The surface our binder covers is a small patch on a CopC domain-containing protein. It joins two neighbouring stretches of chain: one runs from a loop into a short helix, and the other turns between two strands. The binder, a minibinder of 74 residues, meets it with its third and fourth helices.

Here is the target: MVIEFPSGEATASPTRREAAITLALLAIVGSTPALAHAHLVSASPAVDSTVRTAPREVSISFTEKLEEKLSSITVKDAAGRRVDSAAARFADTSGKKLLVALSELAPGRYTVDWVAASVDTHRTNGSFAFTVRP

And here is the starting binder: SIEALYYELREIFRRYPPRELRRRVREALRRHGVRLSDSQFEALFAVLKKKFGQGGKGFTPEKFRRFLELARAQ

In silico complex, binder last:
């Protein structure tokens, strides 16, 4: 692959290439997670989306099989109140998709916090939002 | 030790009927100085029941230690 650099940069010093290589190496090392870690593949409602109809559940698909009882999904409204109504459970037999039921949602912004504990004992977490339109 | 606890738990799941497992597992945890809230215990117990119920294939003392840490972190 040919890598082209912007013509406007000064190239008198190798320090910029060394910094770029170092940043790329750090990025590669920092972006190569252990294969056993569960990462979010997709969600419903979609990450950072706006929906016209209030959803009855949140579901999240992950890259790895999970331990159901050590994993969770928490959903909060803009005031910080919990709107998930039961513990997260597997949506299917794959062991990679969790869902949680929601109470009736008013229009507004909601924050989804998730914890994924893989069958290989690794824990990851993250958050995203969705908005229900008026 | 965590390894000793693991082998004791494995024996409990082999020897005793399902209705006795919660009590015996709680007691073994207590004897080994492991303190869990009720919700942490139920999460750990569900993992143990699944892992030992599948014949314990690939379930090692090291994996037990990691699951115990995950349960305690809840």
């Amino acid at each position: 692959m040919v890598i082209e650099f912007p013509s406007g940069e000064a190239t008198a010093s190798p320090t910029r290439r060394e910094a770029a290589i170092t940043l790329a190496l750090l990025a590669i090392v920092g972006s190569t997670p252990a294969l056993a870690h569960a990462h979010l593949v997709s969600a419903s409602p979609a990450v950072d989306s706006t929906v016209r109809t209030a959803p009855r559940e949140v579901s999240i698909s992950f890259t790895e099989k999970l331990e159901e009882k050590l994993s969770s999904i928490t959903v909060k409204d803009a005031a910080g109140r919990r709107v998930d109504s039961a513990a997260a459970r597997f949506a299917d037999t794959s062991g990679k998709k969790l869902l949680v039921a929601l109470s009736e949602l008013a229009p507004g912004r909601y924050t989804v916090d998730w914890v994924a504990a893989s069958v290989d004992t690794h824990r990851t977490n993250g958050s995203f939002a969705f908005t229900v339109r008026p | 030790s965590i390894e000793a606890l693991y082998y004791e738990l494995r024996e409990i799941f082999r020897r005793y009927p399902p209705r006795e497992l919660r009590r015996r597992v709680r007691e073994a945890l207590r004897r080994h100085g492991v303190r869990l809230s009720d919700s942490q215990f139920e999460a750990l117990f569900a993992v143990l029941k699944k892992k030992f119920g599948q014949g314990g294939k690939g379930f090692t003392p090291e994996k037990f230690r990691r699951f115990l840490e995950l349960a305690r972190a809840q």

Every structure and every effect on binding that you will hear about is computed, and none is measured.

On the target, the first stretch offers E67, K69 and L70, and the second offers A117 and the run from V119 to R123. Both chains have a leucine at position 70, so watch which one I mean. Mutations are always in the binder, and each candidate is compared with the parent, the best design up to that point.

We begin with L70->K + Q74->V. The binder's L70 rests against the target's L70, T121 and R123, while its terminal Q74 hydrogen-bonds to the backbone of target K69. The pair may render the binder far less potent than the parent, by prediction. No reliable pose emerges, so any explanation is an inference: lysine brings positive charge near the target's arginine, and valine's side chain cannot hydrogen-bond.

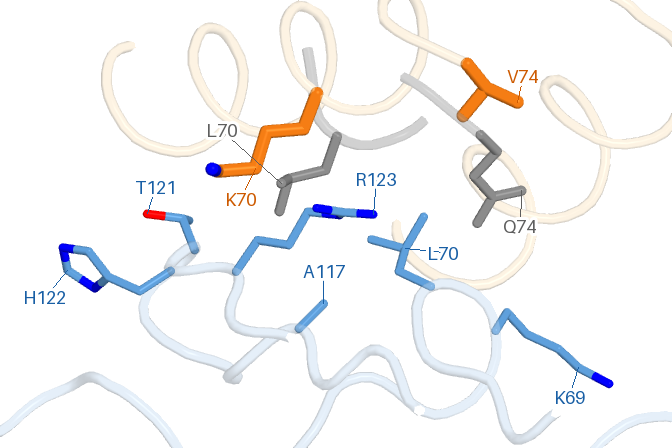
L70->K + Q74->V laid onto the parent's pose near target K69, L70, T121 and R123, with old side chains gray, new ones orange and target residues blue. In every panel, a dashed line is a polar contact in that particular model; the text follows the consensus of the predictions, so the two can differ.

Next comes K50->Y + R66->H. K50, on the third helix, forms a salt bridge with target E67, and R66, on the fourth, hydrogen-bonds to and leans on target T121. Should the binder carry both, its affinity is predicted to fall steeply. The placement is uncertain, but two long cationic side chains have become mostly neutral rings, which could weaken the hold on both stretches.

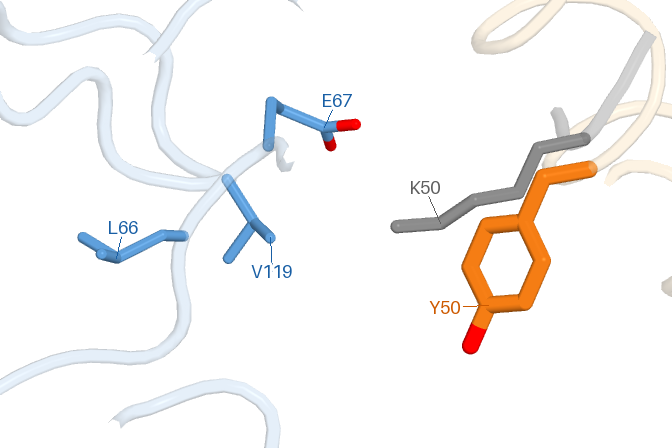
K50->Y beside target L66, E67 and V119.

Now take A43->D + K50->W. A43 sits against target K69, and K50 is again the partner of target E67. Here predicted binding deteriorates sharply versus the parent, with no trustworthy pose. An aspartate near a lysine sounds attractive, but tryptophan cannot make the salt bridge, and we cannot separate the two effects.

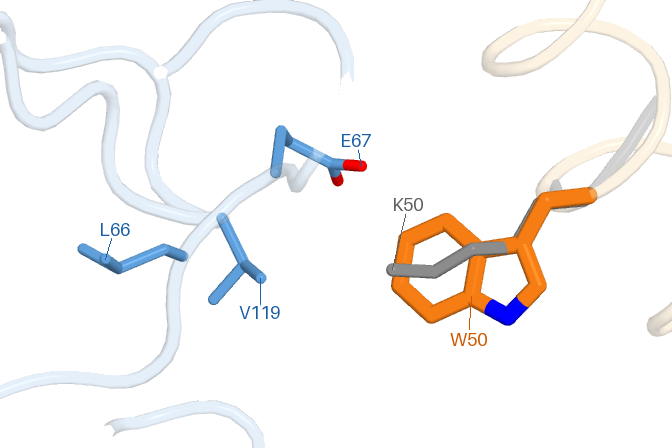
K50->W laid onto the parent's pose beside target L66, E67 and V119.

S1->Q + K50->D combines a terminal serine that has no regular target contact with that same bridging lysine. The affinity forecast is a decline from the parent. The model does not settle on a pose, though charge is the natural suspect, since an acid now stands where the lysine faced target E67.

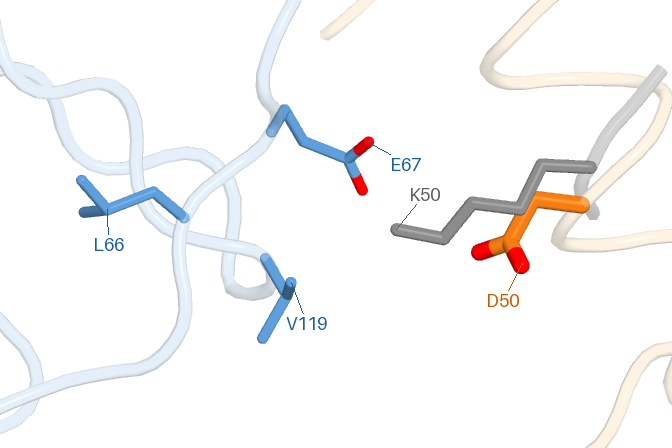
K50->D beside target L66, E67 and V119.

In A43->M + F67->A, the alanine is the one touching target K69, and the phenylalanine spans both stretches, contacting target E67, L70 and T121. These mutations are predicted to leave the binder much less potent. Without a dependable structure, I can only suggest that alanine leaves a hollow mid-interface, or that methionine crowds its neighbour.

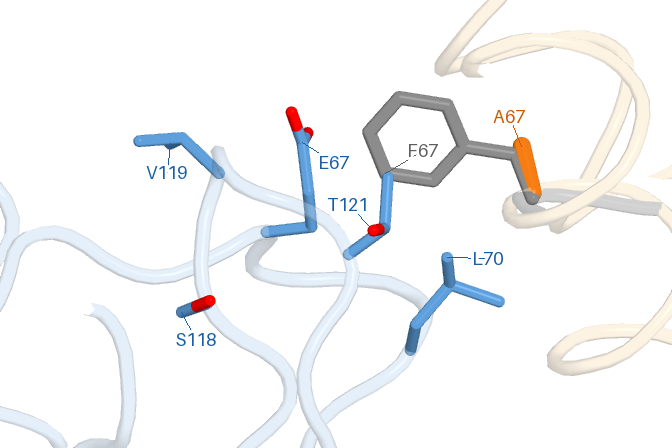
F67->A laid onto the parent's pose among target E67, L70, V119 and T121.

K51->N + R66->H replaces the second lysine that bridges to target E67, together with the arginine on target T121. With both in place, affinity is expected to fall. The binding mode is unclear, but each replacement is shorter and largely uncharged, so reach and charge may both be missed.

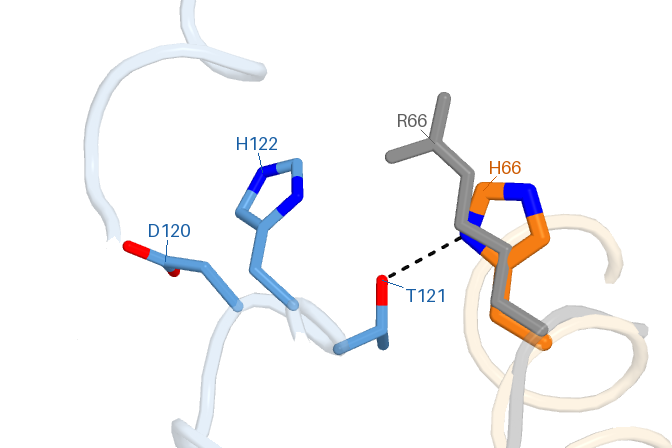
R66->H next to target D120, T121 and H122.

Consider K63->F + F67->W. Both original residues lie against target T121, and F67 also touches target E67 and L70. Modelled binding deteriorates versus the parent, and the complex cannot be placed with confidence. Perhaps two bulky rings are more than the space around the threonine accepts.

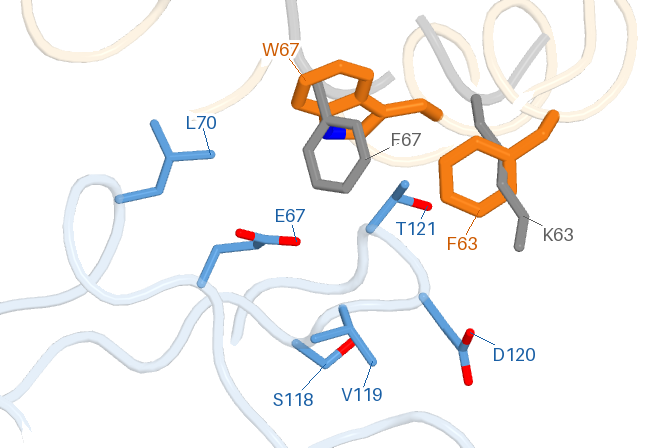
K63->F + F67->W laid onto the parent's pose near target E67, L70, D120 and T121.

A46->Q + R66->Q changes an alanine that only grazes target K69, and the arginine bonded to target T121. The prediction for affinity is a step down from the parent, with no firm pose. Glutamine can still hydrogen-bond, but it may lack arginine's length and its attraction to the nearby target D120.

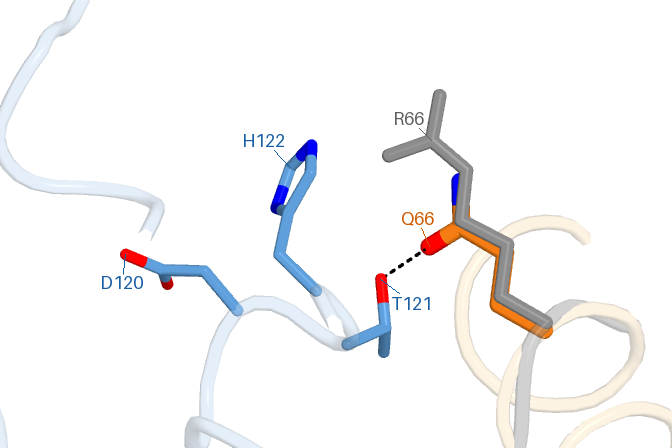
R66->Q next to target D120, T121 and H122.

With K63->Y + R66->Q, we alter two residues that both lean on target T121. Together they may render the binder far less potent, according to the prediction. There is no credible pose to inspect. The drop is larger than in the previous candidate, which shares R66->Q, so the accompanying mutation seems to matter, possibly because a second positive charge goes from beside target D120.

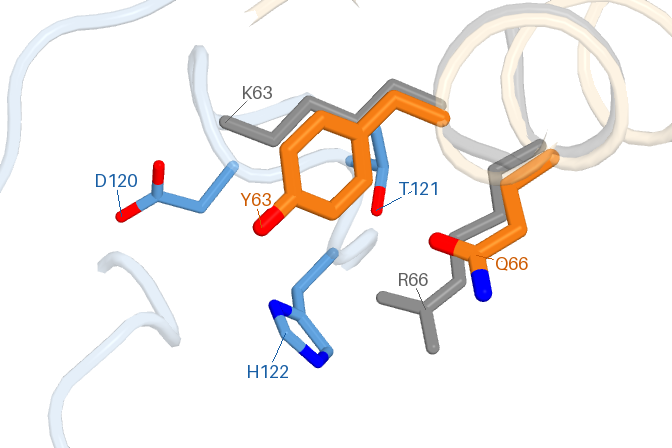
K63->Y + R66->Q laid onto the parent's pose near target D120, T121 and H122.

A46->V + K50->E returns to the third helix, to the light touch on target K69 and the bridge to target E67. Should the binder carry these, its computed affinity falls. The pose is unresolved, but glutamate facing glutamate would plausibly repel. Rings and acids at position 50 have now all accompanied predicted losses, always with a second mutation.

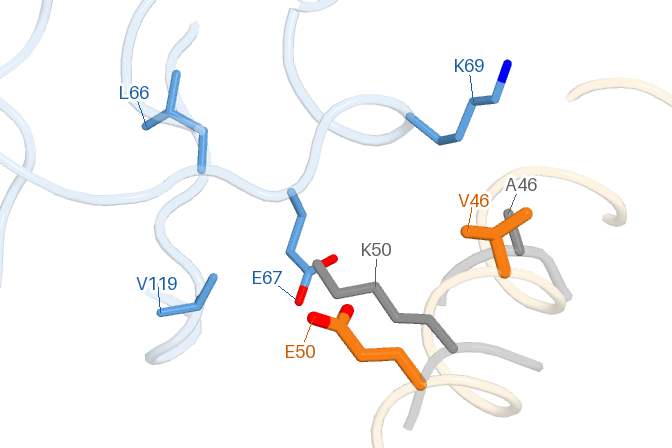
A46->V + K50->E near target L66, E67, K69 and V119.

Then we have R66->Q + L70->D. The arginine holds target T121, and the binder's leucine contacts target L70, T121 and R123. Predicted binding weakens against the parent, again without a convincing pose. Aspartate might pair with the target's arginine, but it would also put charge against a leucine, and R66->Q clouds the comparison.

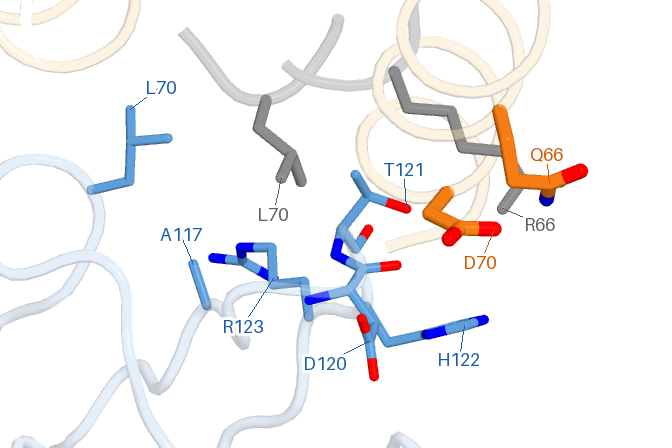
R66->Q + L70->D laid onto the parent's pose near target L70, D120, T121 and R123.

L70->I + A73->Q changes that same leucine, along with an alanine about one turn further on that makes no lasting target contact. The affinity forecast is an improvement over the parent. I70 keeps the contacts with target L70, T121 and R123 and adds A117, while Q73 hydrogen-bonds to target R123. The branched hydrocarbon may fit this patch more closely, and glutamine supplies an acceptor for the arginine. Either could be responsible, and both are carried into the new parent.

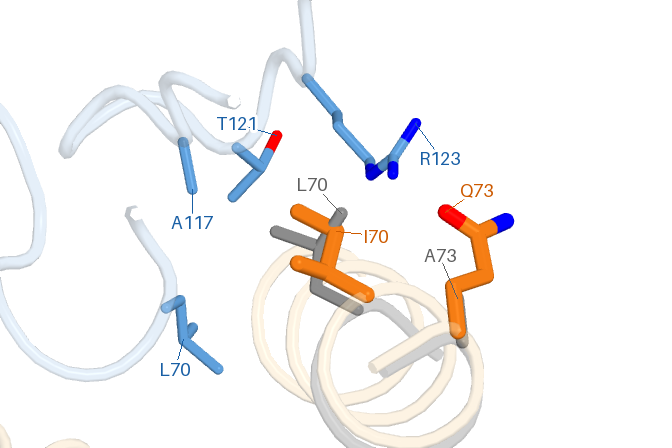
L70->I + A73->Q against target L70, A117, T121 and R123.

On that background comes L5->V + F67->L. L5, in the first helix, has no consistent target contact, while F67 now touches target E67, L70, V119 and T121. The pair is predicted to make the binder far more potent than the parent. V5 still makes no steady contact, and L67 touches only target T121. But look at the neighbours: binder K51 gains a hydrogen bond to the backbone of target V119, and binder R66 gains bonds to the backbone of target D120 and T121. My inference is that the smaller side chain lets the target's turn settle closer, although an indirect contribution from V5 is possible. This candidate becomes the parent.

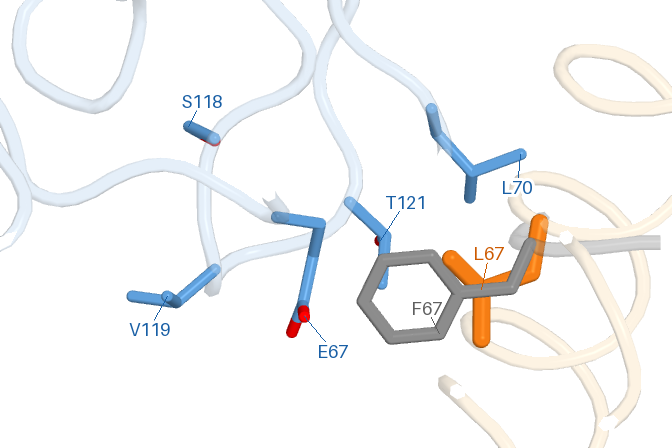
F67->L among target E67, L70, V119 and T121.

K63->Q + L67->Y changes two residues that each rest on target T121 in this parent. With them, affinity is expected to fall a long way. Q63 keeps its contact, and Y67 looks busy, touching target E67, L70 and T121 and hydrogen-bonding to E67 and the V119 backbone. Yet the backbone bonds just gained by binder K51 and R66 all disappear. The ring probably obstructs them, so a residue can add contacts of its own at the expense of its neighbours. Losing the charge at 63 may contribute too.

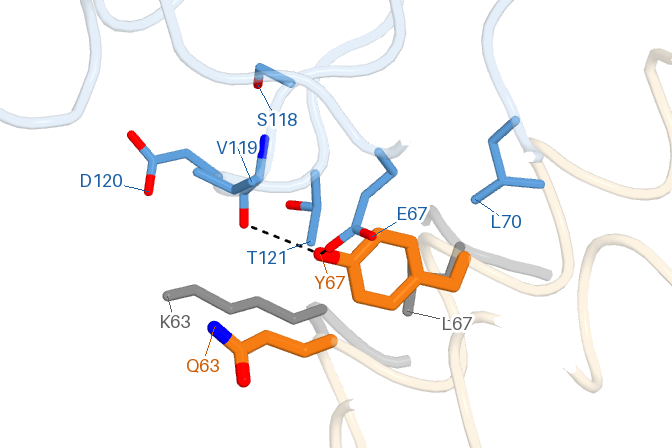
K63->Q + L67->Y near target E67, L70, V119, D120 and T121.

K63->L + L67->I addresses the same two contacts with target T121. Modelled binding deteriorates greatly, and no pose can be trusted. Isoleucine matches leucine in size but branches nearer the backbone, which might spoil the fit. Equally, the cost may lie in replacing the lysine.

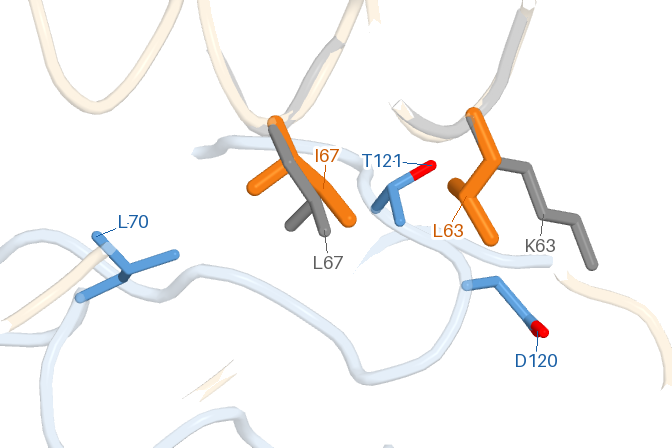
K63->L + L67->I laid onto the parent's pose near target L70, D120 and T121.

In K63->L + Q74->L, the lysine lies on target T121, and the glutamine bonds to the backbone of target K69 and touches target L70. The prediction is a steep decline in affinity, with the placement in doubt. Leucine's side chain offers neither charge nor hydrogen bonds. K63->L is shared with the previous candidate, which makes it a suspect without isolating it.

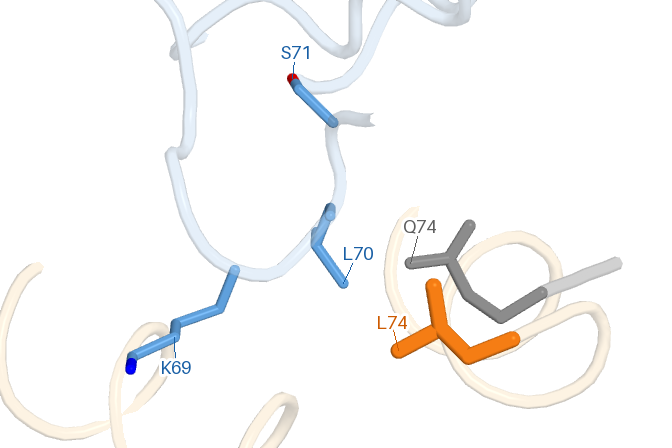
Q74->L beside target K69, L70 and S71.

Now R66->D + Q73->A. In the parent, R66 bonds to target T121 and the backbone of D120 and T121, and rests against T121 and H122. Q73 bonds to and lies along target R123. These mutations are predicted to render the binder much less potent. D66 only brushes target T121, and A73 has no steady contact. Both seem too short to reach their partners, and the aspartate may also be repelled by target D120.

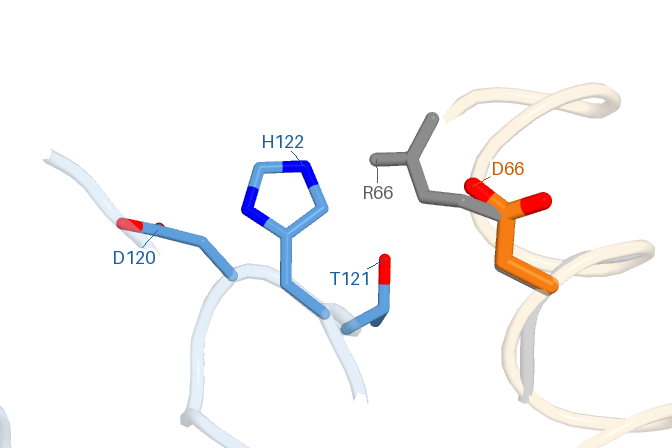
R66->D next to target D120, T121 and H122.

I70->G + Q73->P replaces the isoleucine nestled among target L70, A117, T121 and R123, and the glutamine bonded to target R123. Should the binder carry them, its predicted affinity falls drastically. No reliable pose is found. Glycine removes the packing side chain, proline removes the hydrogen-bonding one, and both tend to destabilise a helix.

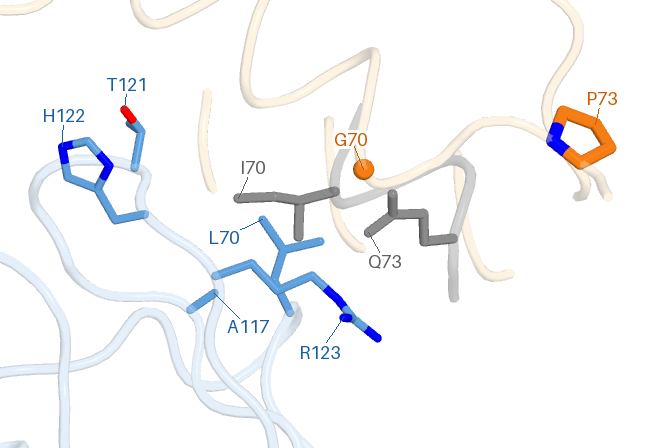
I70->G + Q73->P laid onto the parent's pose near target L70, A117, T121 and R123.

The best design overall is therefore the one carrying L5->V + F67->L + L70->I + A73->Q. Its interface is modelled with confidence, and it is predicted to bind far better than the start.

Its sequence is: SIEAVYYELREIFRRYPPRELRRRVREALRRHGVRLSDSQFEALFAVLKKKFGQGGKGFTPEKFRRLLEIARQQ

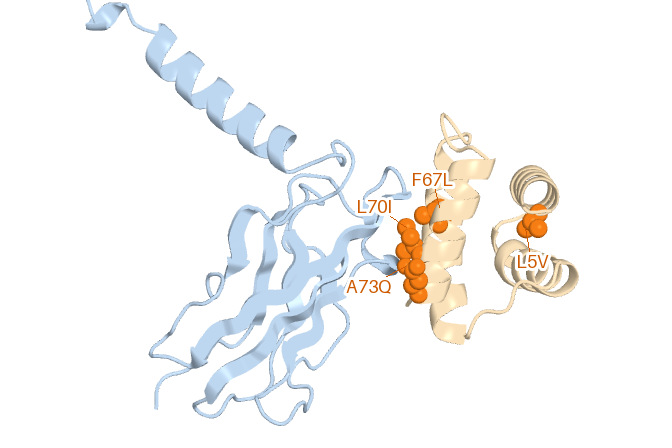
The whole final complex, with the target pale blue, the binder pale orange and the side chains that differ from the start as orange spheres.

So what does this target want? Remembering that mutations always came in pairs, the predictions favor long, positive side chains on the binder: K50 and K51 facing target E67, K63 on target T121, and R66 bonding to the backbone of target D120 and T121. Between the two stretches they favor moderate hydrocarbons, with leucine at binder position 67 and isoleucine at 70, while binder A43 and V47 cover target K69, E67 and L70. At the binder's end, they favor glutamines at 73 and 74, reaching target R123 and the K69 backbone.

They argue against acids or rings in place of those positive residues, against charge or glycine at binder position 70, and against proline in the fourth helix. Position 67 appears especially particular, since candidates with alanine, isoleucine or a larger ring all fare worse. What the predictions favor there is a side chain that packs on target T121 while leaving its neighbours room to reach the target's backbone.